Nanobody design against a Caldanaerobacter subterraneus HAD family hydrolase

The target is a hydrolase of the haloacid dehalogenase (HAD) family from Caldanaerobacter subterraneus, possibly one domain of the full protein.

Target sequence: MKNFMIEVLMNKGLPFEEVAKEVEEYINYSTGIQTIFQMQWLAERVRQIETAPKEMVNPWEYKDEYNRRLKAVVNRRIESILKKDKRPEDYMVKGSKDFLNYLKKLNLQIYLASGTDFQDVIEETKILGVYDFFDEIVGAPPNKMMSSKDILINKLLNEKHLDARNIVIFGDGKVEIELGRKIGALTIGVASREDELGGIDFIKRERLIKAGAHAIIGDFLEKEQVLKWIGII

Starting nanobody (VHH, 117 residues): QVQLQESGGGLVQPGGSLRLSCAASGFTFSSYPGRWYRQAPGEEREFVAFIAGRRVITNYADSVKGRFTISRDNGKNTLYLQMNSLKPEDTAVYFCVALDVDLKESWGQGTQVTVSS

Co-folded model of the target and the binder:
């Protein structure tokens, strides 16, 4: 997403250094929101540069182009997995599949909410071999500006009548941590380094602490420690 | 090495109550989760109840919610299942199950519960 936004803004004549800083700050601020809201920001930012042509500021067109480019990356990932050059685990936060398997064996209910389009979330979870761990998956609805995370939380509280104190939220984004704090759930910030899919990224850690996370982890390699923090063991 | 022994089963009339116990050795319910499963004749084993090791987090099969309560006594290293408002469809062998962080399962031998008028 960052490189796409930088390219769009540079093509409108802004200097790289200014664009790169501004985009990085927005991405850090907006982590965990749906793609359409990020593209809405991009469209508004383009409108501010100068007298821009009106046909170039539709957030849904930016989302379609972004998704087209993302699909090319995903297809290379699929190809690498099929050729056995990479394992599915190589594209996930370290230890996460083993952790999900343990939770499933305990018959805990497991839910996934993502700002990614629902169909793409389903396909990715199947490719990564984790689809069957989730009792329900909620992604961004097509052509609608609705929060998948709010949709899931509302369902858990109002339809399934779950007590928020019995909900644990794992998230790497400000949005899900703040939402969990608002409803009284236990919140665990996942501050993984993007290049390693593990360990602690200091910037993410500070953002998630400020959002109110009850604990911070870098990955799921220390499964026992995570289980102790959430009170399972 | 892990040993689980269920007790407290028996014959009871519909609407009655029973309390099952599971004594453990080589395993601690105070630190690790405990679970109950059941198996009716000719059927597959089905999940009944779960309790977390340290935190008070429980989960129940829909068929027993509101009627069954899982609990533990850490001083006796014993898991319990309080079964109220029993129905004929609750007739089964009830198993205590332990699962450690390495996904190693240990099962008790089971205790028979029969609900019949």
């Amino acid at each position: 997403m960052k490189n796409f936004m930088i390219e769009v803004l540079m093509n409108k004549g802004l200097p790289f250094e200014e664009v790169a800083k501004e985009v990085e700050e927005y991405i850090n601020y907006s982590t965990g929101i749906q793609t359409i809201f990020q593209m809405q920001w991009l469209a508004e930012r383009v409108r501010q540069i100068e007298t821009a042509p009106k046909e170039m500021v539709n957030p849904w067109e930016y989302k379609d182009e972004y998704n087209r480019r993302l699909k090319a990356v995903v297809n290379r990932r699929i190809e690498s997995i099929l050729k056995k050059d990479k394992r599915p685990e190589d594209y996930m936060v370290k230890g996460s599949k083993d952790f999900l398997n343990y939770l499933k064996k305990l018959n805990l209910q497991i839910y996934l909410a993502s700002g990614t389009d629902f169909q793409d979330v389903i396909e990715e979870t199947k490719i990564l071999g984790v689809y069957d761990f989730f009792d329900e998956i909620v992604g961004a609805p097509p052509n609608k500006m609705m929060s998948s995370k709010d949709i899931l939380i509302n369902k858990l509280l109002n339809e399934k009548h779950l007590d928020a104190r019995n909900i644990v939220i794992f998230g790497d984004g400000k949005v899900e941590i703040e939402l969990g704090r608002k409803i009284g759930a236990l919140t665990i910030g996942v501050a993984s380094r993007e290049d390693e899919l593990g360990g602690i990224d200091f910037i993410k850690r500070e953002r998630l602490i400020k959002a109110g996370a009850h604990a911070i982890i870098g990955d799921f390699l220390e499964k026992e420690q995570v289980l102790k923090w959430i009170g399972i063991i | 090495q892990v040993q689980l022994q269920e007790s407290g089963g028996g014959l009871v009339q519909p609407g009655g109550s029973l309390r099952l116990s599971c004594a453990a050795s080589g395993f601690t319910f105070s630190s690790y989760p405990g679970r109950w499963y059941r198996q009716a004749p000719g059927e597959e084993r089905e999940f009944v109840a779960f309790i977390a090791g340290r935190r008070v987090i429980t989960n129940y099969a829909d068929s027993v919610k509101g009627r069954f309560t899982i609990s533990r006594d850490n001083g006796k290293n014993t898991l319990y299942l309080q079964m109220n408002s029993l129905k004929p469809e609750d007739t089964a062998v009830y198993f205590c199950v332990a699962l450690d962080v390495d996904l190693k399962e240990s099962w008790g031998q089971g205790t028979q519960v029969t609900v019949s008028s």

The target site includes a helix carrying Y102, K105 and L106, the loop N107 to Q109, a helical stretch with R165 and N166, and the C-terminal helix and tail from E224 to I233. Numbering runs sequentially along each chain, not by an antibody scheme.

All structures here are computed, and every verdict on binding comes from a prediction of the interface, not a measurement. Each round mutates the working design, the best nanobody so far. This is initially the starting sequence, which the modelling cannot place reliably on the target.

Round 1 makes F50->D in CDR2 + D100->Y in CDR3, neither with known contacts. The sequence containing them is predicted to bind more loosely. It has no reliable placement either, so contacts cannot explain the drop.

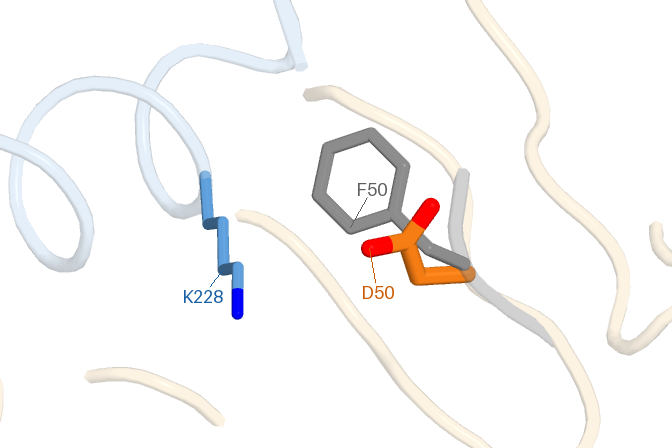
F50->D near target K228, with the old binder laid onto the new pose, the old side chain gray, the new one orange and target residues blue. Each close-up shows one of several predicted models, with close polar atoms joined by dashes; the description keeps to bonds found in a majority of the models.

Round 2 makes R54->K + L99->V, shortening a CDR2 and a CDR3 side chain that have no assigned partners. The pair presumably makes the binder inferior to the working design. Both changes are conservative, and the position on the target stays uncertain.

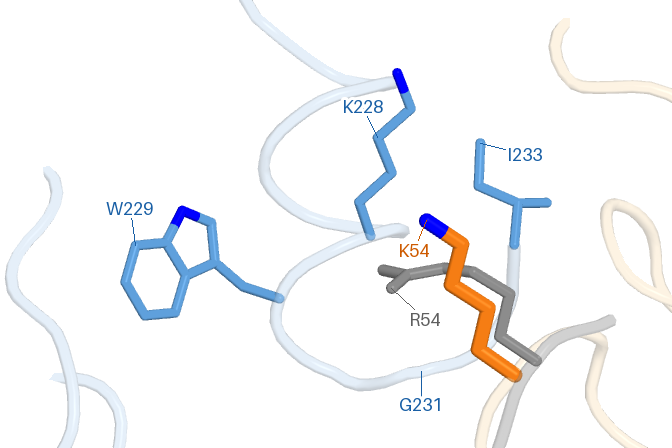
R54->K with target K228, W229, G231 and I233.

Round 3 makes R55->H + V101->Y, bringing rings into the same loops at positions with no known contacts. This binder is a weaker predicted hit, again without a trustworthy interface to interpret.

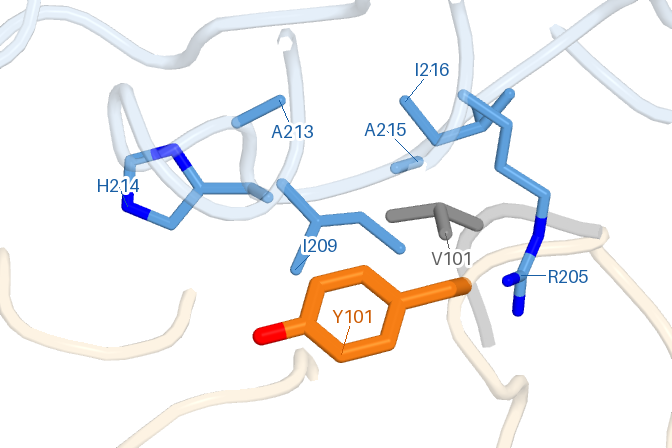
V101->Y near target R205, I209 and H214, with the old binder laid onto the new pose.

Round 4 combines R35->H in CDR1 + F50->D, still with no contacts to go on. Modelled binding is looser and the placement unresolved. Both variants containing F50->D fall behind, but neither isolates it.

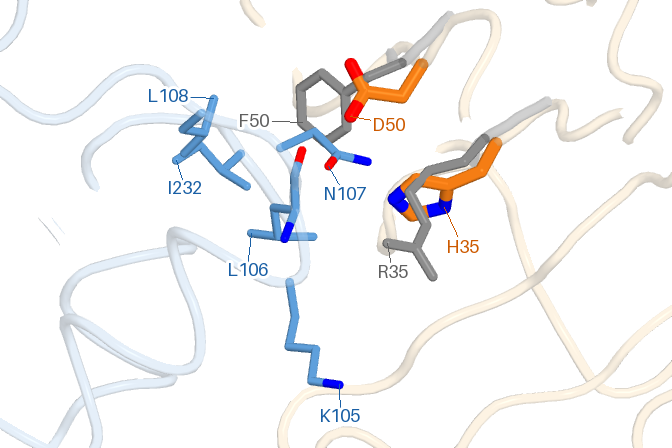
R35->H + F50->D with target K105, L106, N107, L108 and I232.

Round 5 makes G53->A in CDR2 + L99->I, neither with established partners. The pair is predicted to make the binder superior and is carried forward. The nanobody now has a defined placement: A53 forms a main-chain hydrogen bond with target I232 and rests against I233, while I99 contacts target L106. Alanine may steady CDR2 against the tail, and isoleucine suits a hydrophobic neighbour, but the credit cannot be divided.

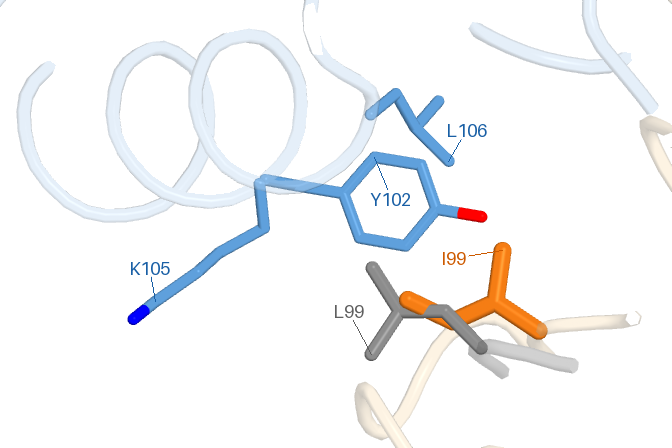
L99->I with target Y102, K105 and L106.

Round 6 makes R55->K. The arginine lies against target L186 and G231, sharing a main-chain hydrogen bond with the latter. The lysine variant is a weaker predicted hit and loses the reliable placement. Keeping the positive charge is apparently not enough, though the contacts do not show why.

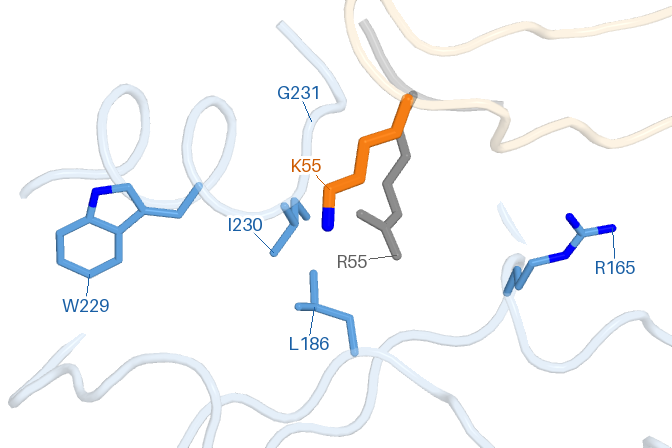
R55->K with target R165, L186, I230 and G231.

Round 7 makes P33->A in CDR1, where the proline sits against target L106 and I233. The sequence is predicted to bind more tightly and becomes the working design. A33 only grazes target I232 and I233, but binder I57 now meets N166 and I232, and the backbone of binder T58 hydrogen bonds to N166. In CDR3, I99 loses its packing with target L106, and D100 and V101 lose backbone hydrogen bonds to target Y102 and K223, respectively. Removing the ring probably lets the nanobody settle toward its CDR2 side.

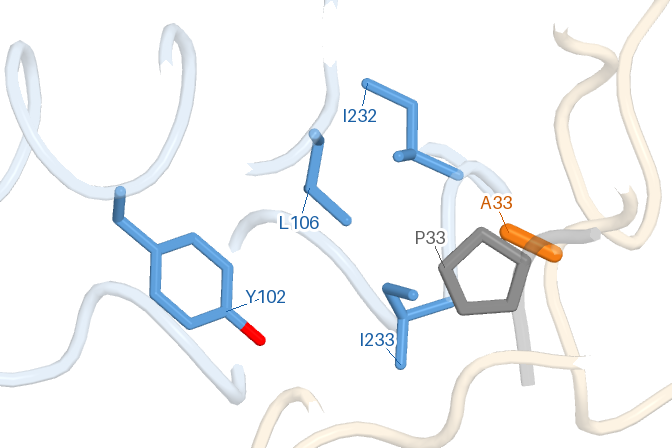
P33->A with target Y102, L106, I232 and I233.

Round 8 makes R54->Q + I57->Y. R54 hydrogen bonds to the target backbone at K228 and I233, and contacts G231 through both packing and a main-chain bond. I57 rests on target N166 and I232. The pair presumably makes the binder far inferior, and no dependable placement remains. Glutamine lacks arginine's reach and charge, and tyrosine may be too bulky; either could be responsible.

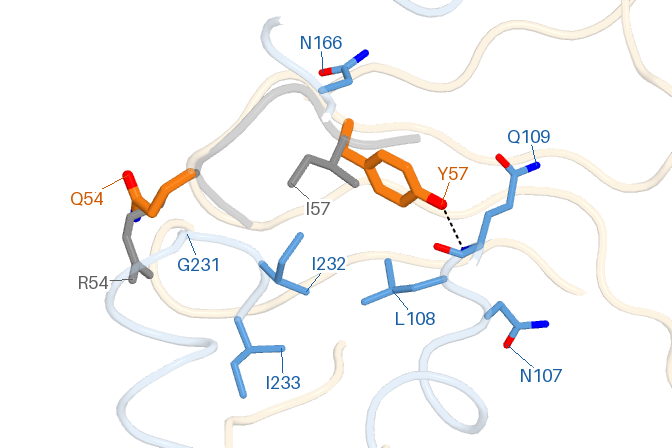
R54->Q + I57->Y with target N107, N166, G231, I232 and I233.

Round 9 makes R35->I + R54->M. R35 hydrogen bonds to target N107 and the K105 backbone and lies along L106, while R54 holds the C-terminal region as before. This binder is a much weaker predicted hit, with its position uncertain. Neither new side chain can donate a hydrogen bond. The loss at 54 is the likelier cause, since every variant replacing R54 falls behind, although none changes it alone.

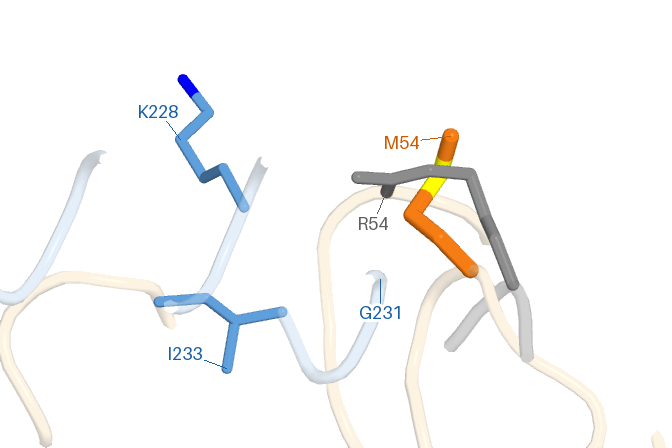
R54->M with target K228, G231 and I233.

Round 10 makes R35->S + I99->T. R35 has the same contacts with target K105, L106 and N107, and I99 only brushes L106 and I233. Predicted binding is tighter, and both mutations are kept. S35 has no persistent partner and binder T58 loses its bond to N166, but T99 sits against target L106. The smaller residues may allow a better fit there, though the contacts explain the gain poorly. The bonds from position 35 appear dispensable.

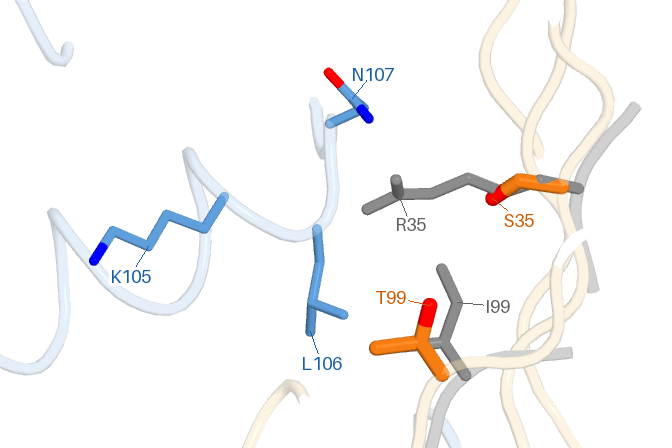
R35->S + I99->T with target K105, L106 and N107.

Round 11 makes V101->I. The valine nestles against target E224, K228 and I233, and its backbone hydrogen bonds to target Y102. In the prediction, isoleucine makes the binder far inferior and leaves it without a reliable placement. Such a large cost for one extra carbon suggests a space with little room to spare.

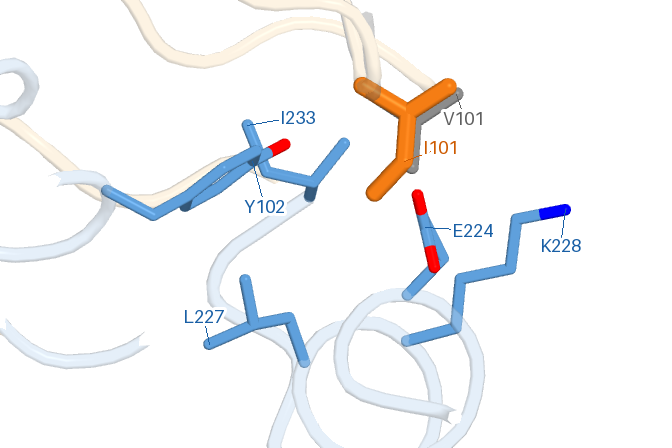
V101->I with target Y102, E224, L227, K228 and I233.

Round 12 makes F50->L + A52->S. F50 covers target L106 and L108, and A52 contacts I232. This binder is a much weaker predicted hit and cannot be placed with certainty. Leucine offers less surface than the ring, and serine puts a hydroxyl beside an isoleucine, so either may spoil this hydrophobic patch.

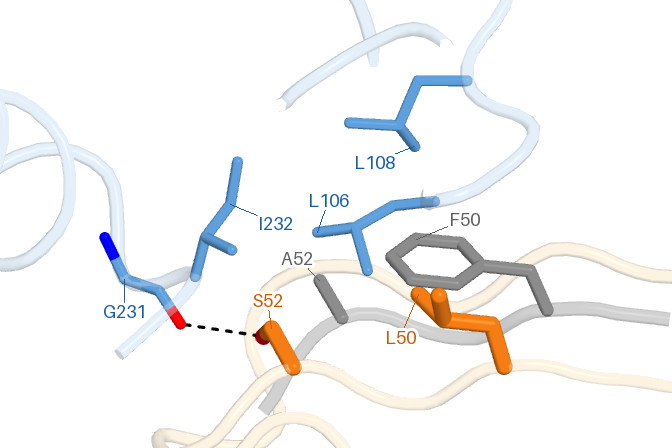
F50->L + A52->S with target L106, L108, G231 and I232.

Round 13 makes D100->S, at a residue in only marginal contact with target Y102 and I233. The sequence is predicted to bind far more loosely, and its placement becomes unreliable. Target contacts do not account for this; the aspartate may instead help shape CDR3.

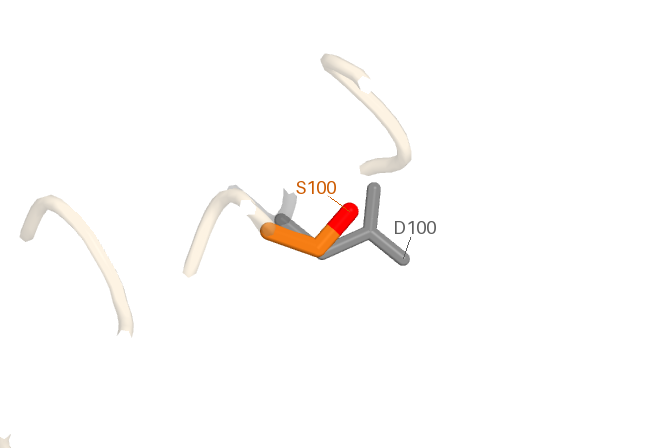
D100->S, with the variant laid onto the earlier design's pose and no target residue close enough to draw.

Round 14 makes S35->K + V56->P. S35 has no lasting target contact, and V56 just reaches target N166. The pair presumably makes the binder superior and joins the working design. K35 recovers the original arginine's contacts, hydrogen bonding to target N107 and the K105 backbone and lying along L106. The P56 backbone hydrogen bonds to N166. Lysine's reach and proline's stiffening of CDR2 are both plausible contributors.

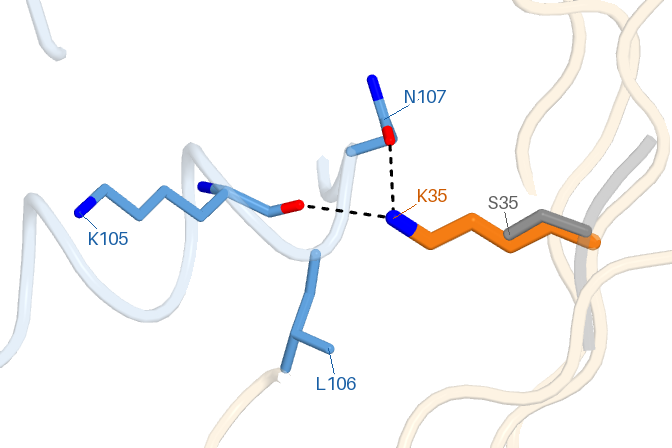
S35->K with target K105, L106 and N107.

Round 15 makes R55->G. The arginine now rests on target L186 and hydrogen bonds to the I230 backbone. The glycine variant is a stronger predicted hit and is kept. G55 has no stable target contact, but P56 trades its bond to N166 for packing against target R165, and T58 regains its backbone bond to N166. Since lysine does not help here, the benefit may come from backbone freedom that lets the turn reseat beside the proline.

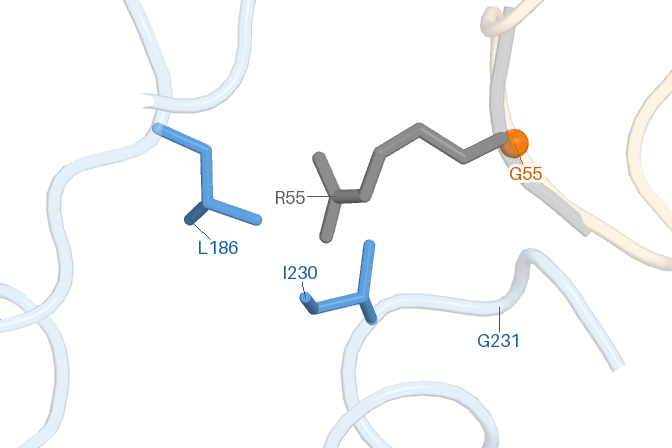
R55->G with target L186, I230 and G231.

The best design overall carries P33->A + R35->K + G53->A + R55->G + V56->P + L99->T. It is predicted to bind far better than the start, with a confidently modelled interface.

Final sequence: QVQLQESGGGLVQPGGSLRLSCAASGFTFSSYAGKWYRQAPGEEREFVAFIAARGPITNYADSVKGRFTISRDNGKNTLYLQMNSLKPEDTAVYFCVATDVDLKESWGQGTQVTVSS

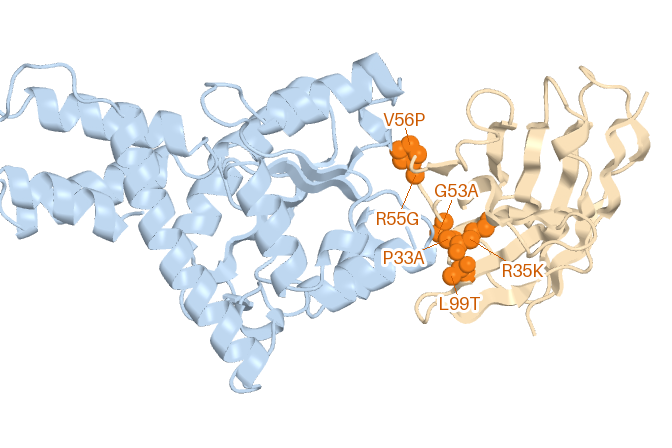
The final complex, with the target pale blue, the binder pale orange and side chains that differ from the start as orange spheres.

The predictions favor a binder whose CDR2 runs along the target's C-terminal tail. A53 pairs main chains with target G231 and I232, and R54 supplies a long, charged donor for the backbone at K228 and I233. Nonpolar binder residues cover the hydrophobic surface: aromatic F50 on L106 and L108, small A52 on I232, and I57 on I232 and N166. Glycine at 55 and proline at 56 suit the turn, with P56 against target R165 and the T58 backbone bonded to N166.

Around target N107, the modelled interface uses hydrogen bonds from binder K35, Y37 and N59, plus packing from F47. In CDR3, compact V101 fits against target E224 and I233, and L103 covers target Y102, K105 and L106. Alanine is preferred over proline at binder position 33, and threonine is accommodated at 99.

The clearest changes to avoid, by these predictions, are enlarging V101, swapping D100 for serine and putting lysine at 55. Replacing R54, shrinking F50, making A52 polar or enlarging I57 also looks unfavorable, though that evidence comes only from paired mutations.